The target is a bacterial pseudaminic acid cytidylyltransferase.

Target sequence: MDAKTIAVIPARGGSKRIPRKNIKPFCGKPMIAYSIEAAIRAGIFDEIIVSTDDEEIADIAKNAGASVPFMRPKELSDDFTATGAVVEHAIKFLQARGDRIKFVCTIYATAPLIDEFYIKLGLEKLRASNAKNAFSCTSMPFPIWRTFKIAKDGRCEMFWRENFAKRSQDLEEAYQDAGQFYWTNLDAPSSDEIFFGRDSIAIVLPRHLVQDIDTPQDWIRAEFLYEAVQKSREKA

Starting binder: SDELLRDMIDVLAQKLRDDDFDSMIKSALLDVLADFIQEADSSDTFAKLRDLLREIQEQSPGDPEIQRQAESVARQLERAEAR

Folding the sequences together gives this model.
């Protein structure tokens, strides 16, 4: 059997800032449905797995077309469990079932602006480069190289004083993690423990397709962006 | 694409006219405009952003937090347009 390409969508039932975030209705559908549907539309996954400790989330995920081959163990379901551990558990479960896995895409359950074009681009870039990872990112909205901290005495201290007089267009553009998807080639070697290093290829997204959802205001912003994008695409 | 941005701005402007937004919703809209400013690349797009920003301010005469946020977004727009 040839090696499989899988998606893993971690989605636990507990959430502190937005109760039931992963299944709360977003523009009329459960939040997690957007990630599941984008993975289906990408058409590149042998299996799309939702890892959850919650039976209601499992039911919603199955109805949206995802697989839930296990319930996430309680020791991997607390507030402090790293996403990497959740994904590793899913990979080991599938391997114990007899699957041979090469490519894994971790997809956040709260990524309603996710677009299958960029998911597919991530795999394409990963295959072409033999890199270990390919992941979604977007540009910073300001030149971080002129930033400063506020010391305990309330005084400012620039991180890079040499940049004080430089114009923004003369400073290198900085990027941030978009918080949407992360590809890994399990067969590729890792040369660095740091994810944001040369083992990884960045997939740059337009800023209007990126919104981390941590607060109720973030939710409202994401709904505005989603509606605008959808209505704009209907006119094309 | 700037054409896509202009279409999205038009959608948001219509929602502002059709709905009665409270301060939290207007604040979220201002955040979205700030994001669009960073992607805008034409005078037509900057003009639409400026018009929508002004409309939000005009609907919020007694809201100093919205006015302060809108002024911050206006400065971002000026810097982006001057580029």

Every structure and binding effect here is computed, not measured.

Problem: If M8->F were the only difference from the incumbent (the best design so far), would predicted binding remain the same?

Solution: No, it would decrease sharply. The binder's M8, in helix 1, nestles against target H208, A228 and V229. With phenylalanine, no reliable complex emerges; a rigid ring probably fits poorly where methionine can bend.

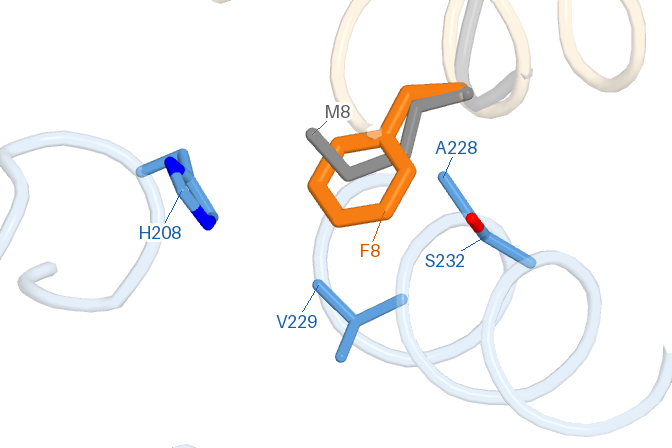
M8->F overlaid on the earlier pose near H208, A228 and V229, with the old side chain gray, the new one orange and target residues blue. Only one of the repeated predictions is pictured each time, with dashes for its possible hydrogen bonds; some don't hold up in repeat predictions, and the text doesn't count them.

Problem: Describe the predicted binding consequence of L12->M.

Solution: Decline. L12, in helix 1, rests against target F224 and A228, while the methionine design has no dependable placement. Leucine's branched shape may matter as much as its hydrophobicity.

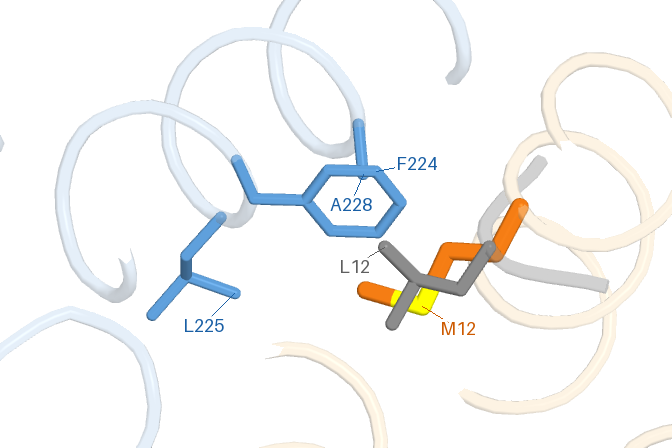
L12->M beside target F224, L225 and A228.

Problem: Is K15->L with A28->T expected to enhance or reduce affinity?

Solution: It is expected to do neither. L15 keeps the contact with target F224 and reaches E227, and T28, in helix 2, adds a hydrogen bond to target Q217. However, binder S27 loses its bond to Q217 and D31 its salt bridge to target R221, so gains and losses may cancel.

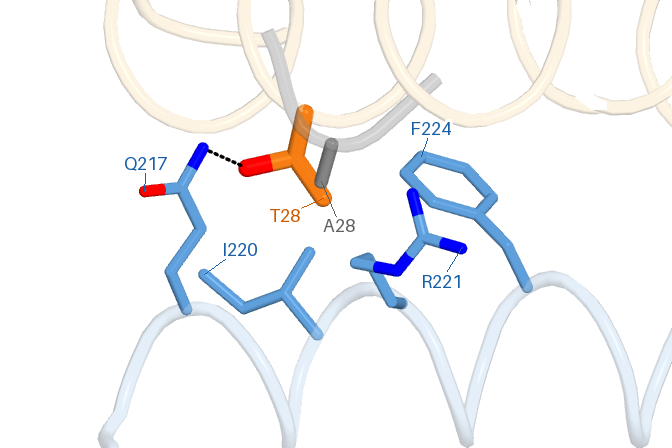
A28->T among target Q217, I220, R221 and F224.

Problem: Does E39->N hurt predicted binding?

Solution: No, it is essentially unchanged. E39, in helix 2, hydrogen-bonds to the target loop at R207 and H208, whereas the shorter asparagine only grazes R207. Binder D31 also loses its salt bridge, while K15 reaches target E227. The glutamate's bonds appear dispensable.

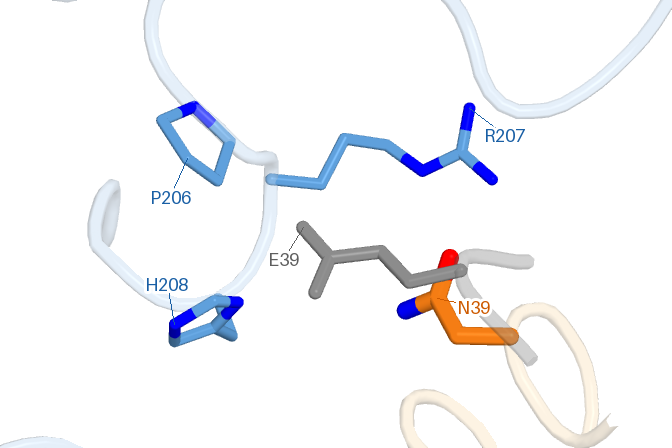
E39->N near target R207 and H208.

Problem: Does predicted binding get worse or better with K15->H?

Solution: Worse, most likely. K15, in helix 1, lies against target F224, and histidine leaves the binding position uncertain. Its polar ring may be a poor substitute for the aliphatic carbons that lysine and leucine both offer.

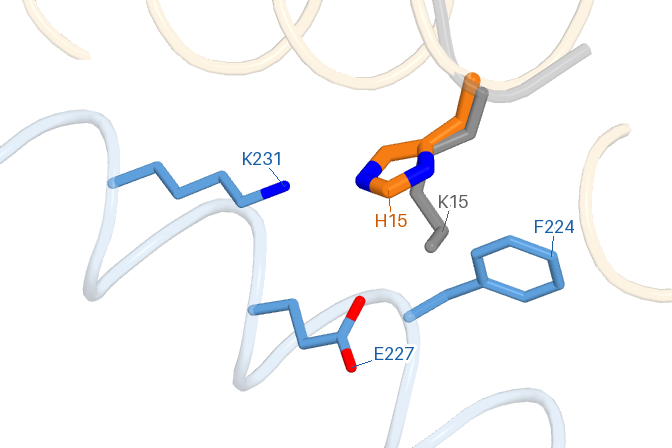
K15->H near target F224, E227 and K231.

Problem: Say whether D35->L with E39->M hurts or helps predicted binding.

Solution: It helps greatly, and this design becomes the incumbent. In helix 2, D35 hardly reached target R207, but leucine settles against R207, H208 and L225. M39 gives up glutamate's hydrogen bonds while still touching H208. Binder Q38 gains a hydrogen bond to R207, and K15 contacts target E227. Burying more nonpolar surface plausibly explains the gain, though neither mutation is tested alone.

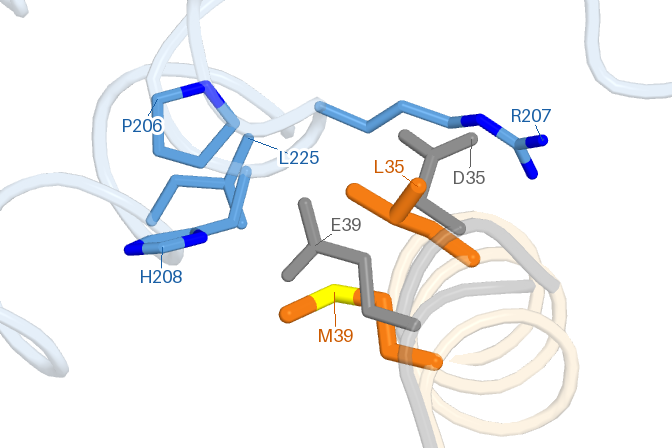
D35->L and E39->M beside target R207, H208 and L225.

Problem: If V11->D and L29->Q were the only differences from the incumbent, would predicted binding remain the same?

Solution: No, it would fall steeply. V11 touches target A228 and K231, and L29 touches F224. With both replaced, the complex cannot be modelled reliably. Burying polar groups is probably costly, but either mutation could be responsible.

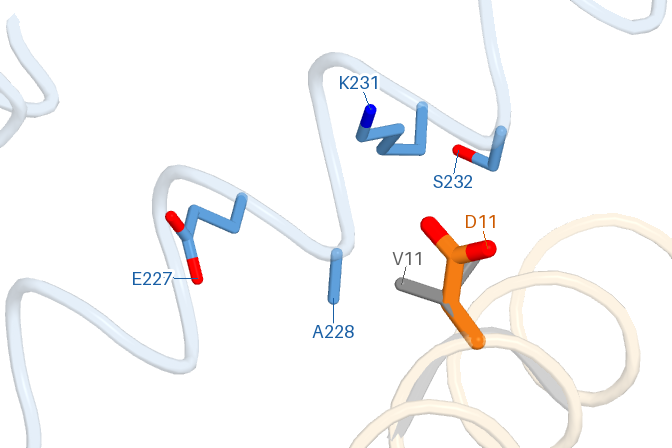
V11->D overlaid on the earlier pose near target A228 and K231.

Problem: Describe briefly the predicted binding consequence of V11->L with L35->M.

Solution: A large decline. L11 adds target E227 to valine's contacts, but M35 no longer reaches R207. Helix 1 also loses contacts from D7, L12 and K15 to target S232, A228 and E227, respectively. The larger leucine may nudge that helix away, although the two effects cannot be separated.

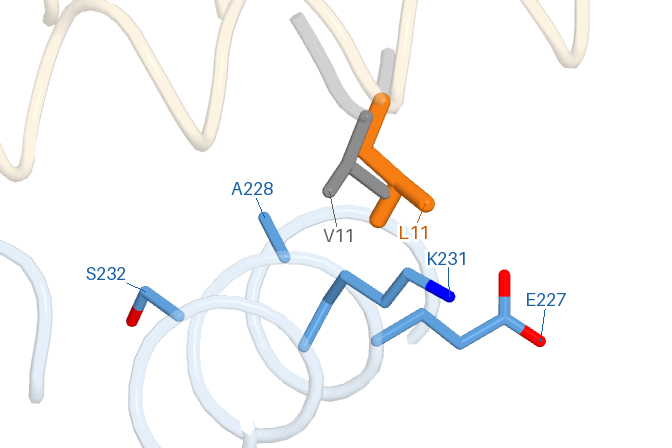
V11->L near target E227, A228 and K231.

Problem: Is D7->E with M24->E expected to enhance or reduce affinity?

Solution: Neither, by prediction. E7, in helix 1, loses aspartate's salt bridge to target K235 and only brushes S232. E24, in helix 2, touches target I220 as methionine did. Binder S27 and D31 lose their hydrogen bonds to target Q217, so these polar links may contribute little.

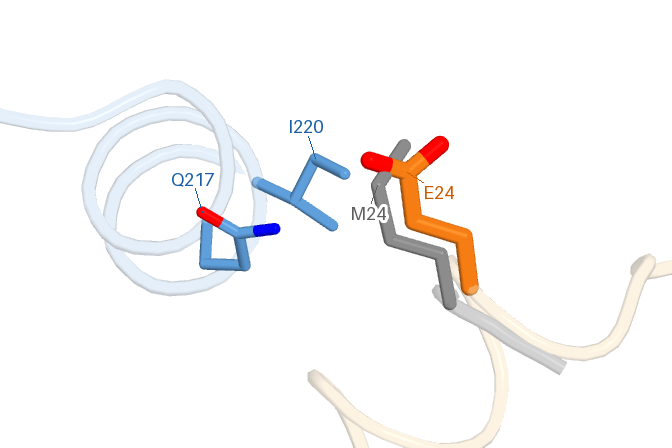
M24->E beside target Q217 and I220.

Problem: Does L29->I hurt predicted binding?

Solution: Yes, badly. L29, in helix 2, leans on target F224, and its isomer yields no trustworthy complex. Isoleucine branches closer to the backbone, which may spoil the fit or strain the helix.

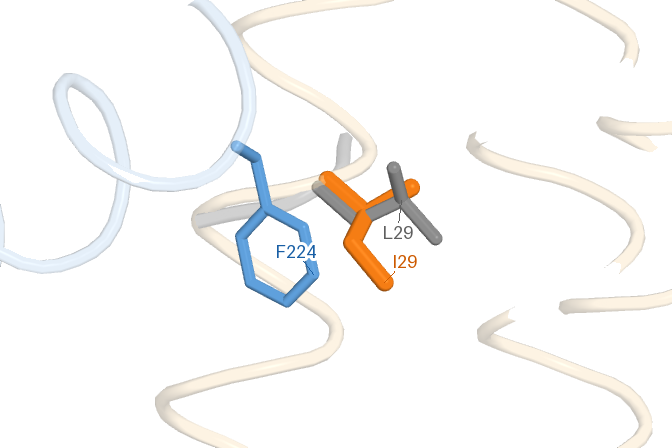
L29->I beside target F224.

Problem: Does predicted binding get worse or better with S27->H and Q38->Y?

Solution: Worse, most likely. In helix 2, H27 loses serine's hydrogen bond to target Q217, as does nearby D31. Y38 trades a hydrogen bond to target R207 for contact with P141 and R207. The Q217 bonds have vanished before without penalty, so their loss alone is an unlikely explanation.

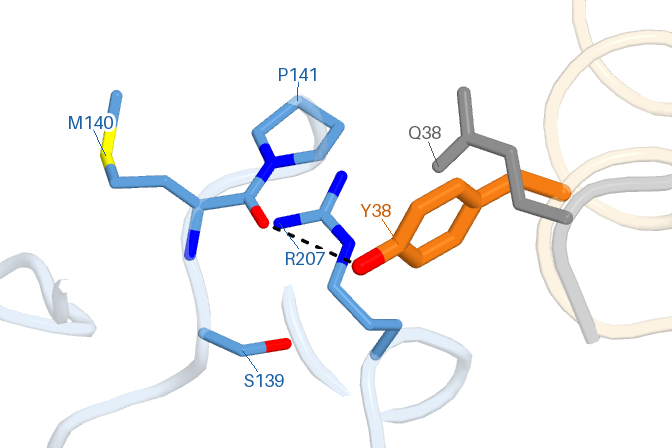
Q38->Y near target P141 and R207.

Problem: Say whether M8->F with M39->S hurts or helps predicted binding.

Solution: It hurts severely. Both methionines touch target H208, and their replacement leaves no credible binding arrangement. M8->F was already very damaging alone, so this says little about serine.

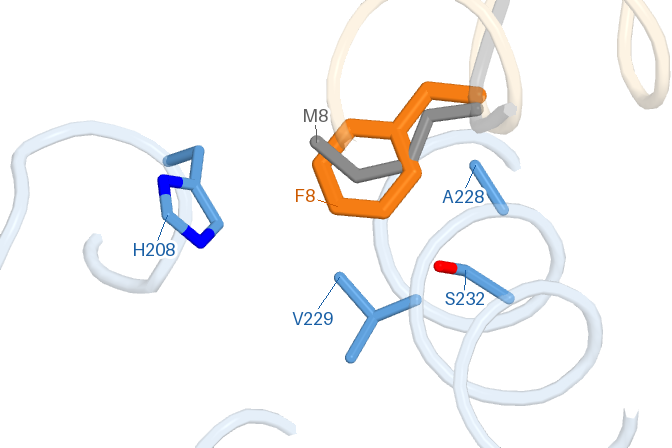
M8->F near target H208, A228 and V229.

Problem: If D7->S and E65->A were the only differences from the incumbent, would predicted binding remain the same?

Solution: No, it would increase, making this the incumbent. S7 gives up the salt bridge to target K235 but hydrogen-bonds to S232, as the backbone of binder M8 now does too. A small side chain may let helix 1 sit closer. Position 65, in helix 4, has no lasting target contact before or after, though it could contribute indirectly.

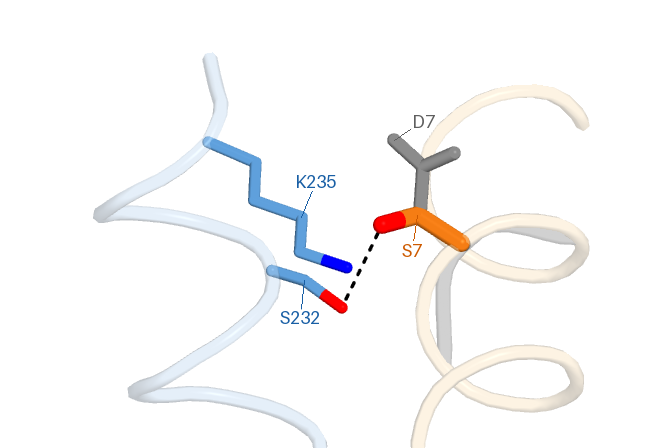
D7->S near target S232 and K235.

Problem: Describe briefly the predicted binding consequence of D31->L.

Solution: A large decline. D31, in helix 2, hydrogen-bonds to target Q217 and forms a salt bridge with R221. Leucine can do neither, and the binder's placement becomes unreliable. Earlier designs tolerated losing either link, so losing both, or putting a hydrophobic group between these polar residues, may be the trouble.

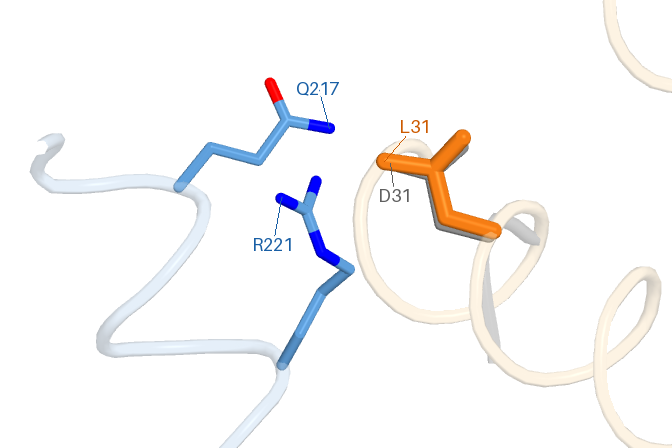
D31->L overlaid on the earlier pose near target Q217 and R221.

Problem: Is I25->Q expected to enhance or reduce affinity?

Solution: It is expected to enhance it, and the mutation is kept. I25, in helix 2, lies against target I220 and F224, which glutamine only skims, while binder A28 gains contact with R221. The helix may settle differently, but the contacts do not clearly explain the improvement.

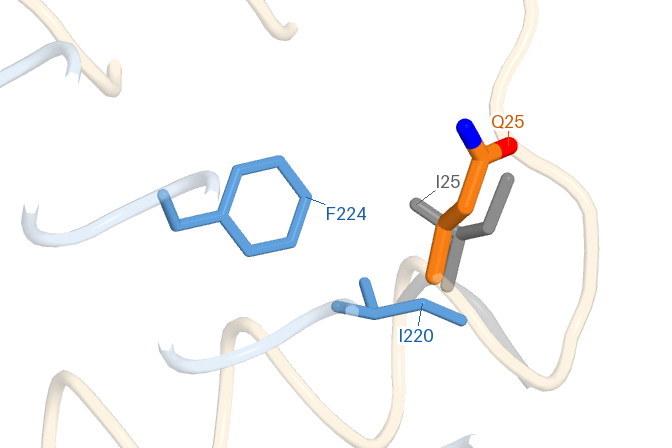
I25->Q beside target I220 and F224.

This last incumbent is the best design overall. It carries D7->S, I25->Q, D35->L, E39->M and E65->A, and is predicted to bind far better than the starting binder.

Final binder: SDELLRSMIDVLAQKLRDDDFDSMQKSALLDVLALFIQMADSSDTFAKLRDLLREIQEQSPGDPAIQRQAESVARQLERAEAR

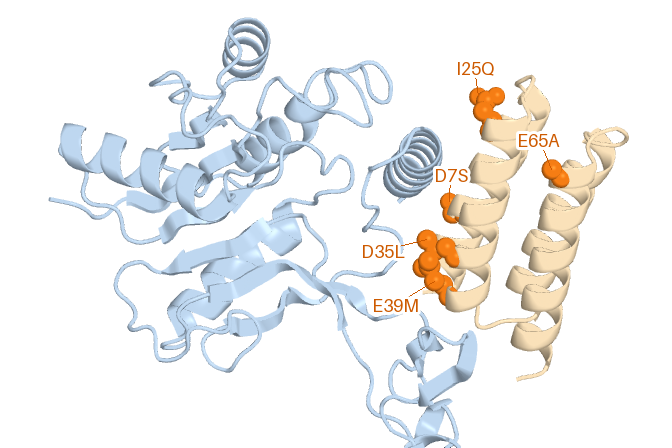
The final complex, with the target pale blue, the binder pale orange and side chains that differ from the start as orange spheres.

The predictions favor closely fitted nonpolar side chains along the target helix bearing F224, L225 and A228: methionine at binder position 8, valine at 11, and leucine at 12 and 29. Leucine at 35, paired with methionine at 39, extends that surface to target R207 and H208. Around it, they favor aspartate at 31 facing target Q217 and R221, lysine at 15 by F224 and E227, serine at 7 by S232 (tested with alanine at 65), and glutamine at 25. They disfavor rings at 8 and 15, leucine at 31, and even conservative swaps at 12 and 29.